The binder covered a mixed surface on its target, a DinB-like domain-containing protein from Bacillales. Helices supplied aromatic rings, histidines and an arginine, while loops and a strand added acidic and other polar groups.

Target sequence: MLTRPTVNEYPPFYKRYIDLVPEQDLFSFLEQQSKEVDERLRDLPEDKWGYRYAPNKWRLKEVVGHIIDTELIMHFRLFHISRGDHAPLSGFDQEDYIQASPYGAYDPNSLLDYHKNVRQTTLSTLKGLTDDDWLKQGCIDDQPISTRSLAFIIAGHTLHHLNMIKEKYL

Starting binder, a nanobody: QVKLEESGGGLVQAGGSLRLSCAASGRTDELLYSGWFRQTPGKERELVAAIWLDDGSTHYADSVKGRFTISRDNAKSTVYLQMNSLKPEDTAVYYCAAAPEDPFGYYWGPGTQVTVSS

Folding the sequences together gives this model.
Amino acid sequence: MLTRPTVNEYPPFYKRYIDLVPEQDLFSFLEQQSKEVDERLRDLPEDKWGYRYAPNKWRLKEVVGHIIDTELIMHFRLFHISRGDHAPLSGFDQEDYIQASPYGAYDPNSLLDYHKNVRQTTLSTLKGLTDDDWLKQGCIDDQPISTRSLAFIIAGHTLHHLNMIKEKYL
Amino acid sequence: QVKLEESGGGLVQAGGSLRLSCAASGRTDELLYSGWFRQTPGKERELVAAIWLDDGSTHYADSVKGRFTISRDNAKSTVYLQMNSLKPEDTAVYYCAAAPEDPFGYYWGPGTQVTVSS
Repeated sequence: MLTRPTVNEYPPFYKRYIDLVPEQDLFSFLEQQSKEVDERLRDLPEDKWGYRYAPNKWRLKEVVGHIIDTELIMHFRLFHISRGDHAPLSGFDQEDYIQASPYGAYDPNSLLDYHKNVRQTTLSTLKGLTDDDWLKQGCIDDQPISTRSLAFIIAGHTLHHLNMIKEKYL
Repeated sequence: QVKLEESGGGLVQAGGSLRLSCAASGRTDELLYSGWFRQTPGKERELVAAIWLDDGSTHYADSVKGRFTISRDNAKSTVYLQMNSLKPEDTAVYYCAAAPEDPFGYYWGPGTQVTVSS
């Protein structure tokens, strides 16, 4: 059953992201969010993709790269937990990932296509989950988290960064 | 990398106060969230108090609300937990944690013991 996770299903840190997700069908929201990422960003001029709103901040291209990185990691964690695997999961250093990434060399349209492909893969995984799978809990860094919490985190984290892009980059 | 170091733990009488400090070093400008967790033997870590480093908003566990205050000094990359009106049930190892945007990448300090005697 895919309903909003209760506060006991995730570390309180994620409440900030989960609370951003509106009360509506999560699958429809994720599909529409993918369209919004594409529509908002695809027609931006090339120099905008290199823009940093302050000297020590990522380029817009790197922010989109971070959205992709995070969805890949959260999708893997979701997949892992949904299979009942209790093996410990590691965090990642988002700055190290961006510094090592190929995103600087991506054509912007290719980067947006990559995000679209990642979201389609996420949706395929989610559509395959049973009601019991949604309620399974894993343990990441000694903190419990449910499968459905990770799905809401993907949506909320992307929305957080879309809002930040609107405010700081556009 | 980020490294966290706690200080300020110890033994205190019930009703007393302690102030914990957590100093962060390394690439601290990427941190978004910091907080204090505590753990008693045989139990999972529980969040005590947290602070968002960008806007200063806070969160507290119900068991400590009104008694504990989390604060930050961004210039020193340090987060504090002021613990007042301490109770024996507050006895635990207190861990400082901090995270960038990915909360499953928590950096943890080594922990500091707080013991509240009756």

Residues are numbered sequentially along each chain, not by an antibody scheme. The structures were predictions, and every change in binding was a model's estimate rather than a measurement.

At the outset, the binder's CDR1 reached target F13, D93 and D96, and its CDR2 lay against target P12, F13 and R16. CDR3 met target F13, Y14, Y17, M74, D93 and Q94, while the framework touched target P12, D141 and Q143. Each trial altered the best design so far, called the template.

## Trial 1: D55→M

What D55→M produced was weaker predicted binding. In the template, this CDR2 aspartate formed a salt bridge with target R16. Methionine has no charge to offer an arginine, so the loss of that pairing was a plausible cause, although the variant could not be placed reliably on the target.

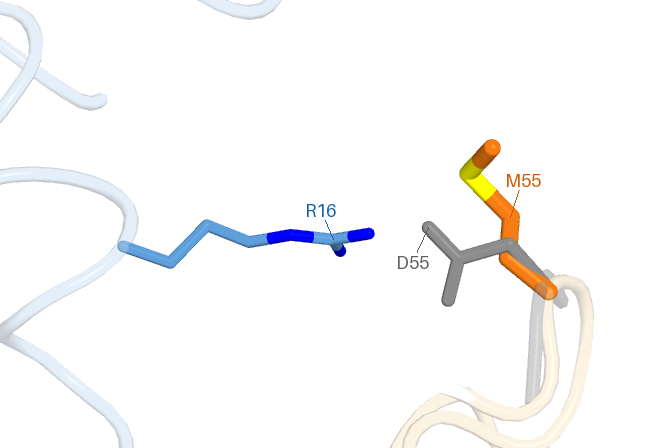
D55→M laid onto the template's pose, with the old side chain in gray, the new one in orange and target R16 in blue. Each close-up shows one of several predicted models, with close polar atoms joined by dashes; the text follows the consensus of the predictions, so the two can differ.

## Trial 2: R27→K and P103→Y

Versus the template, the variant with R27→K and P103→Y was predicted to bind about equally well. In CDR1, R27 had formed salt bridges with target D93 and D96, whereas lysine found no lasting partner. In CDR3, P103 had rested on target F13, Y14 and Y17; tyrosine instead lay against target F92 and D93, with a backbone hydrogen bond to Q94. Binder F104 picked up target F13 and Y17. Gains may have offset losses, and neither change was kept.

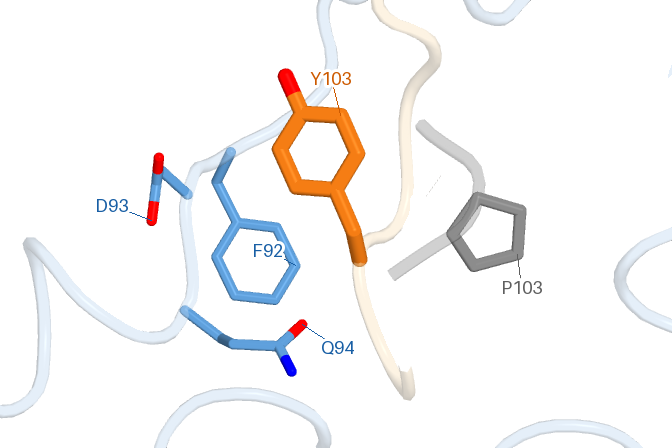
P103→Y near target F92, D93 and Q94, with the old binder laid onto the new pose.

## Trial 3: F104→E

The model estimated that F104→E diminished binding. This CDR3 phenylalanine had leaned on target M74, a nonpolar neighbor poorly suited to a carboxylate. The cost of removing water from a charged group may have mattered, but no dependable structure of the variant emerged to show it.

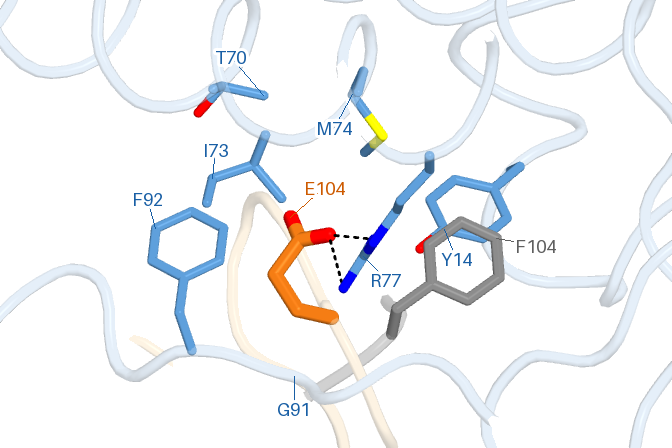
F104→E among target Y14, T70, M74, R77 and F92.

## Trial 4: E30→D

The computed verdict on E30→D was that it mattered little. E30, in CDR1, had sat close to the like charges of target D93 and E95. The shorter aspartate made no persistent contact, yet any relief from repulsion brought no evident benefit, and the template retained E30.

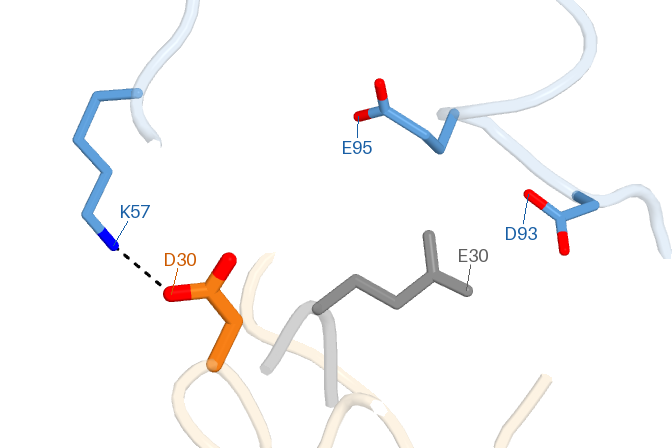
E30→D near target K57, D93 and E95.

## Trial 5: D54→E and D102→E

Together, D54→E and D102→E produced weaker modelled binding. D54 in CDR2 had formed a salt bridge with target R16, while D102 in CDR3 had only grazed target Q94. Both changes preserved charge and added a methylene group, suggesting that reach mattered at one site or both. With the variant's placement uncertain, neither could be singled out.

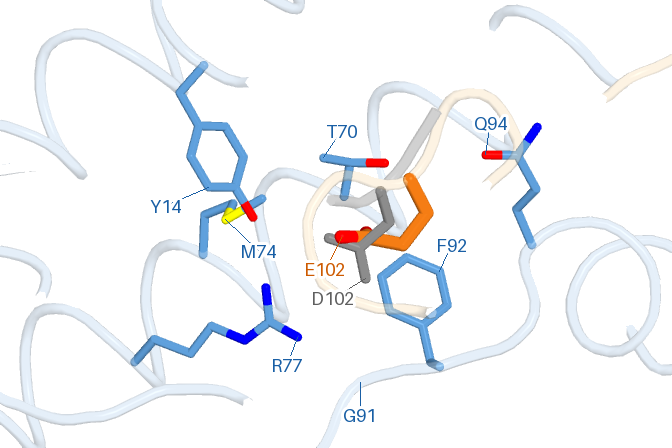
D102→E with target Y14, M74, R77, F92 and Q94.

## Trial 6: Y33→D and D54→P

Against the template, the variant carrying Y33→D and D54→P was expected to be the weaker binder. It gave up a CDR1 ring that had rested on target F13 and a CDR2 charge that had paired with target R16. Proline also restricts the backbone. Any of these could have contributed, and the model settled on no trustworthy arrangement.

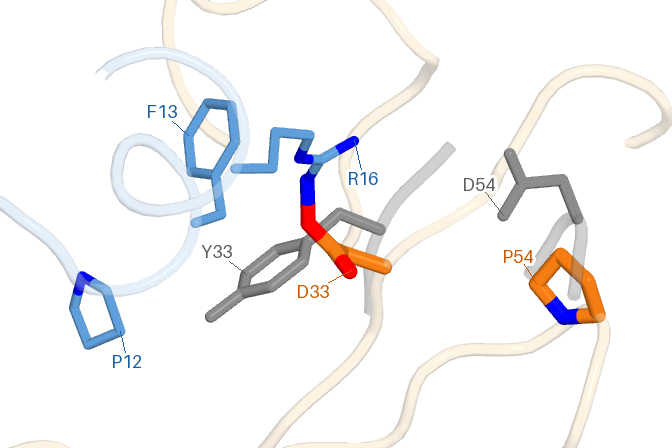
Y33→D and D54→P beside target P12, F13 and R16.

## Trial 7: P100→K and P103→S

By the model's estimate, P100→K with P103→S boosted binding. P100 had pressed against target Q94, and P103 against target F13, Y14 and Y17. Their replacements only brushed the target, at F13 and along the stretch from F92 to E95, but binder Y106 gained a hydrogen bond to target Q143.

Such light contacts hardly explained the gain. Removing the prolines may have let CDR3 settle differently, since proline limits backbone angles and cannot donate a backbone hydrogen bond. Both changes entered the template.

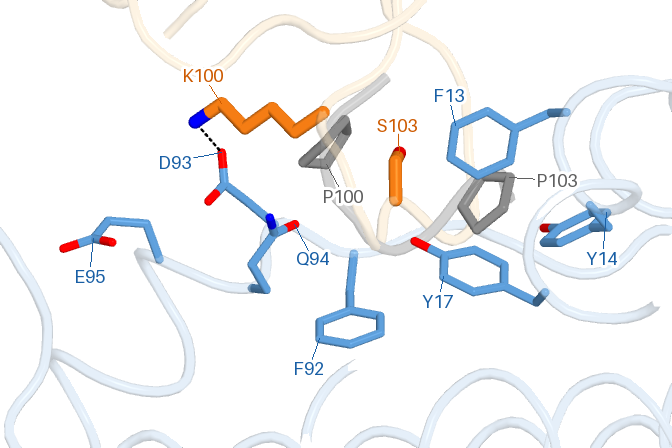
P100→K and P103→S with target F13, Y14, Y17 and F92 through E95.

## Trial 8: K100→N

When K100→N was evaluated, the predicted effect was detrimental. Asparagine settled against target Q94, where the CDR3 lysine had merely skimmed the surface, and the salt bridge between framework R45 and target D142 disappeared. A positive charge near target D93 and E95 may have been useful even without close pairing. K100 stayed.

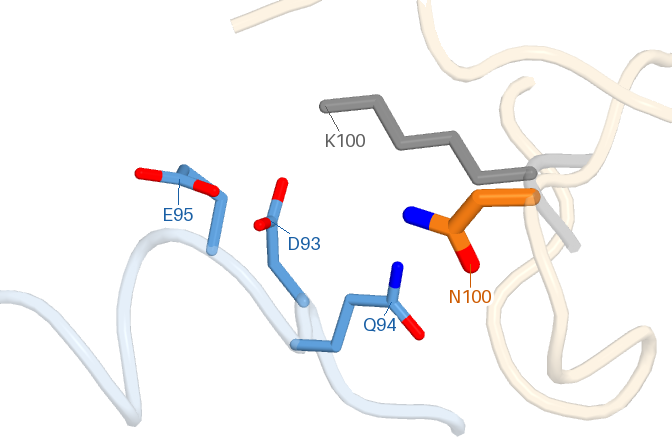
K100→N beside target D93, Q94 and E95.

## Trial 9: A99→L

What A99→L yielded was tighter predicted binding. Alanine at this CDR3 position had scarcely reached target F13, whereas the larger leucine packed against the ring, plausibly burying more nonpolar surface. Elsewhere, binder D102 gained a hydrogen bond to target H160, and the backbones of binder G105 and target F92 became hydrogen bonded, although binder F104 lost a backbone bond to target R77. L99 was carried forward.

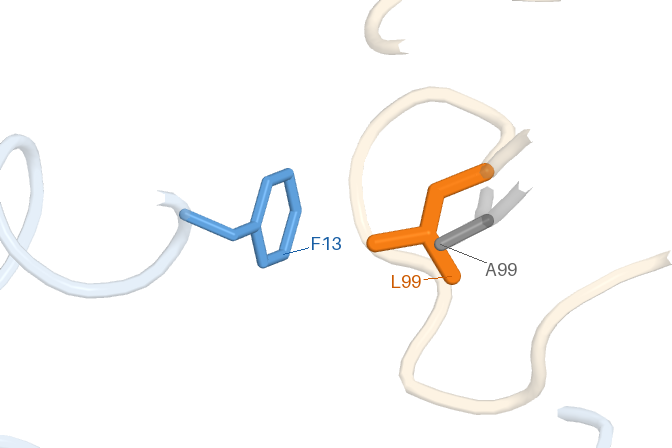
A99→L next to target F13.

## Trial 10: L99→N and S103→N

Compared with the template, the variant with L99→N and S103→N was modelled as the weaker binder. N99 still touched target F13, but offered it a polar amide in place of hydrocarbon. S103 had by now been hydrogen bonded to target Q94, which N103 engaged through its backbone. Binder F104 and G105 lost their backbone bonds to target F92, and a new salt bridge from binder K100 to target D93 apparently did not compensate. The changes were discarded together, their separate effects unknown.

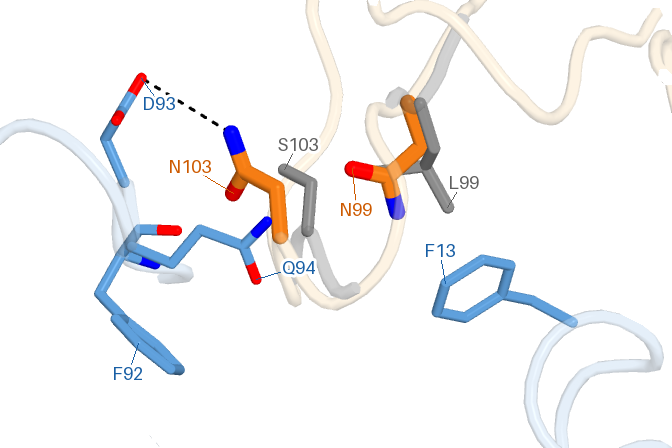
L99→N and S103→N with target F13, F92, D93 and Q94.

## Trial 11: S34→A

The model estimated that S34→A left binding essentially unchanged. Neither residue at this CDR1 position kept in touch with the target, which fitted the small consequence of deleting a hydroxyl. Binder D102 gained contact with target H66 to no clear advantage, and the template kept serine.

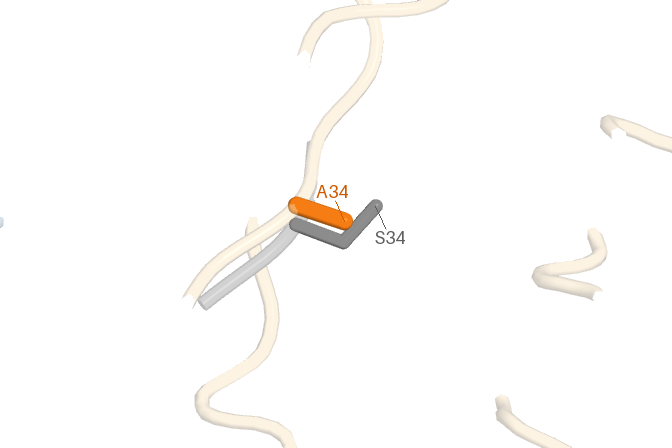
S34→A, with no target residue close enough to be drawn.

## Trial 12: H59→M and F104→S

For H59→M with F104→S, the computed verdict was strongly detrimental. In the template, F104 nestled among target F13, Y14, Y17, T70, M74, F92 and H157. Serine kept only the contact and backbone bond with F92. In CDR2, methionine preserved the histidine's contact with target P12 and added K15.

The binder also shifted, parting framework F37 from target Q143 and framework R45 from target D142. Vacating the largely nonpolar pocket seemed the likelier cause, though the paired changes left that unproven.

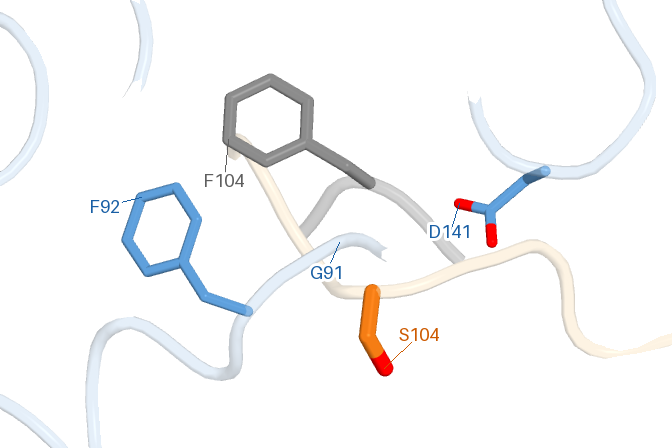
F104→S near target G91, F92 and D141, with the old binder laid onto the new pose.

## Trial 13: L32→M and H59→A

The result of L32→M and H59→A was weaker predicted binding. Position 32 in CDR1 remained at the fringe of target R16, and position 59 still met target P12, so the local contacts explained little. Farther away, binder R45 lost its packing with target D142, binder D102 its bond to target H160, and binder F104 its backbone bond to target F92. The effect may therefore have been indirect.

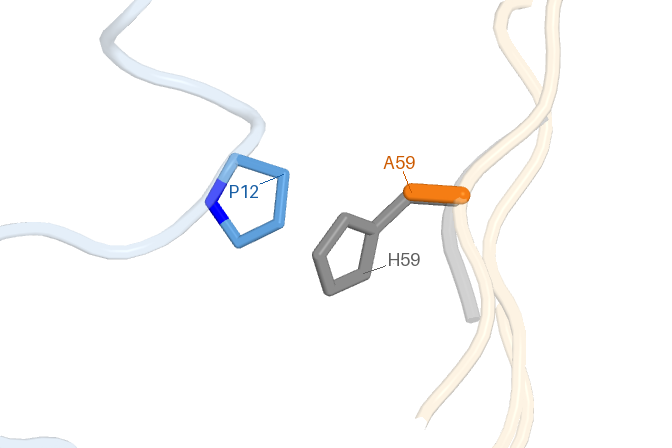
H59→A beside target P12.

## Trial 14: E101→D and F104→L

Versus the template, the variant with E101→D and F104→L was predicted to be much the weaker binder. Position 101 in CDR3 kept its backbone hydrogen bond to target Q94. Leucine retained target Y14 and M74 and reached R77 and I140, but abandoned the rest of the phenylalanine's pocket. The bonds from binder D102 to target H160 and binder G105 to target F92 also vanished. Hydrophobicity alone seemed a poor substitute for a broad, flat ring, although D101 could have shared the blame.

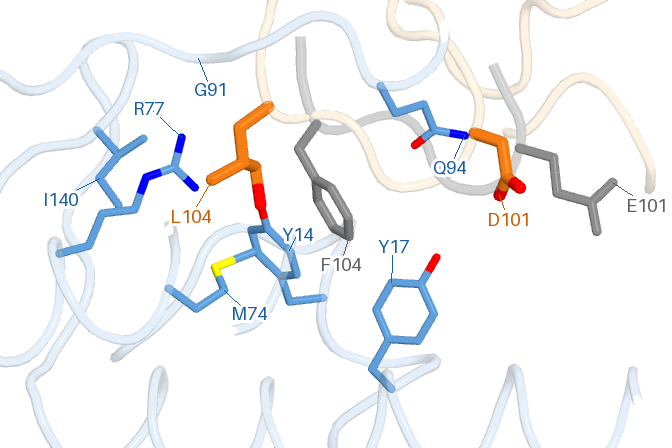
F104→L and E101→D with target Y14, M74, R77, Q94 and I140.

## Trial 15: Y106→L

In the model's estimation, Y106→L reduced binding. The CDR3 tyrosine had lain against target D141 and hydrogen bonded to Q143. Leucine, whose side chain cannot make such a bond, touched target F13 and engaged D141 through its backbone. Binder F104 meanwhile lost its contact with target F13 and its backbone bond to F92, suggesting that tyrosine had also helped position the loop.

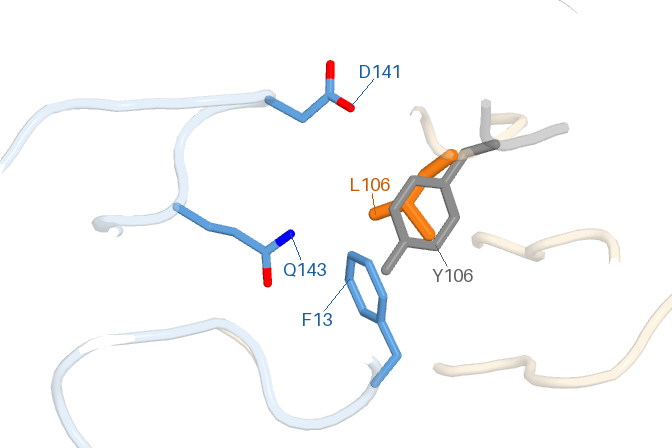
Y106→L with target F13, D141 and Q143.

## Trial 16: S57→D and G105→K

Assessed together, S57→D and G105→K were predicted to be beneficial. In CDR2, serine had made glancing contact with target R16, and aspartate held no steady contact. In CDR3, lysine preserved the glycine's backbone bond to target F92 and added packing against F92 and D93. Its long, positively charged side chain suited an aromatic residue beside an acidic one, making it the more visible explanation, but its contribution was not isolated. Both changes joined the template.

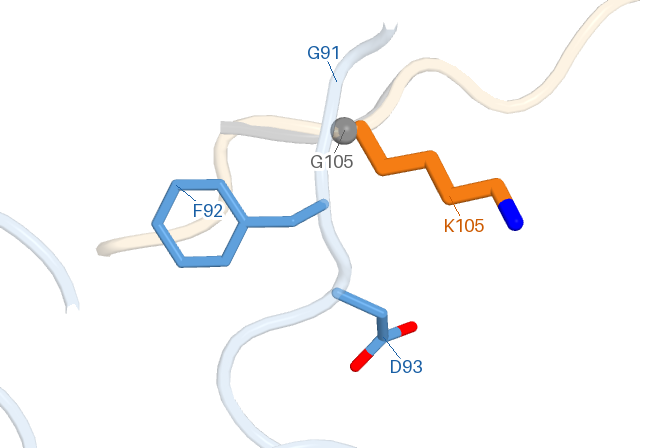
G105→K beside target G91, F92 and D93.

## Trial 17: D102→L and F104→Q

What D102→L and F104→Q produced was far weaker modelled binding. D102 had hydrogen bonded to target H160 and rested on H161. Leucine turned instead to target F13, Y14, Y17 and H157, former partners of binder F104, while glutamine engaged only target Y14. The binder moved, breaking the links from its R45 to target D142 and its S103 to target Q94. Exchanging the polar and nonpolar character of these positions may have pulled CDR3 out of register, and the template stood.

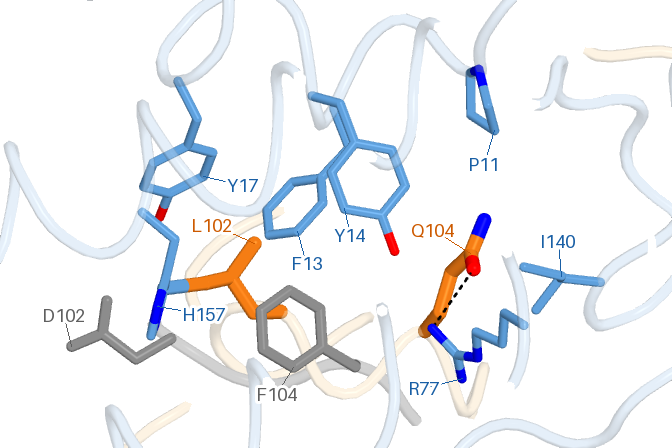
D102→L and F104→Q among target F13, Y14, Y17 and H157.

## The resulting design

The best design came from trial 16. It carried S57→D, A99→L, P100→K, P103→S and G105→K, and was predicted to bind far better than the starting nanobody, through a confidently modelled interface.

Final sequence: QVKLEESGGGLVQAGGSLRLSCAASGRTDELLYSGWFRQTPGKERELVAAIWLDDGDTHYADSVKGRFTISRDNAKSTVYLQMNSLKPEDTAVYYCAALKEDSFKYYWGPGTQVTVSS

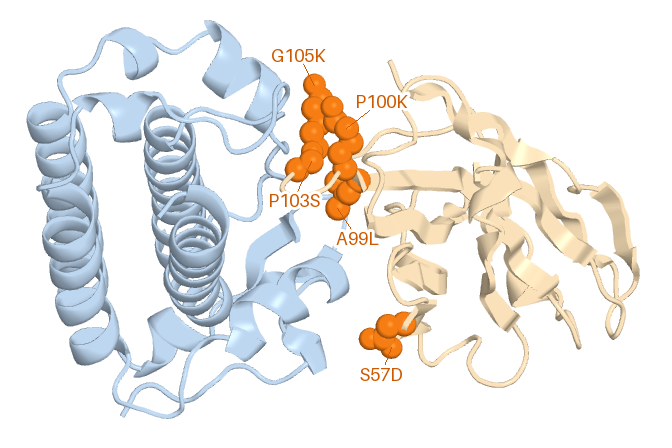
The final complex, with the target in pale blue, the binder in pale orange and side chains that differ from the start as orange spheres.

The predictions favored an interface centered on CDR3, with phenylalanine at binder position 104 filling the target's aromatic-rich pocket and leucine at 99 covering target F13. Polar contacts surrounded this core: the backbones of binder F104 and K105 paired with target F92, binder D102 bonded to target H160, the small S103 to target Q94, and Y106 to target Q143. Lysines at 100 and 105 suited the acidic stretch around target D93. Outside CDR3, the favored design kept aspartates at 54 and 55 for target R16, aromatic Y33 and W52 for target F13, and R45 for target D142.

The predictions argued most strongly against replacing F104, a change shared by all the largest losses and unfavorable in its one test alone. They also disfavored variants that altered the aspartates facing target R16, traded Y106 for leucine, or loosened the backbone pairing with target F92, even when new contacts appeared elsewhere.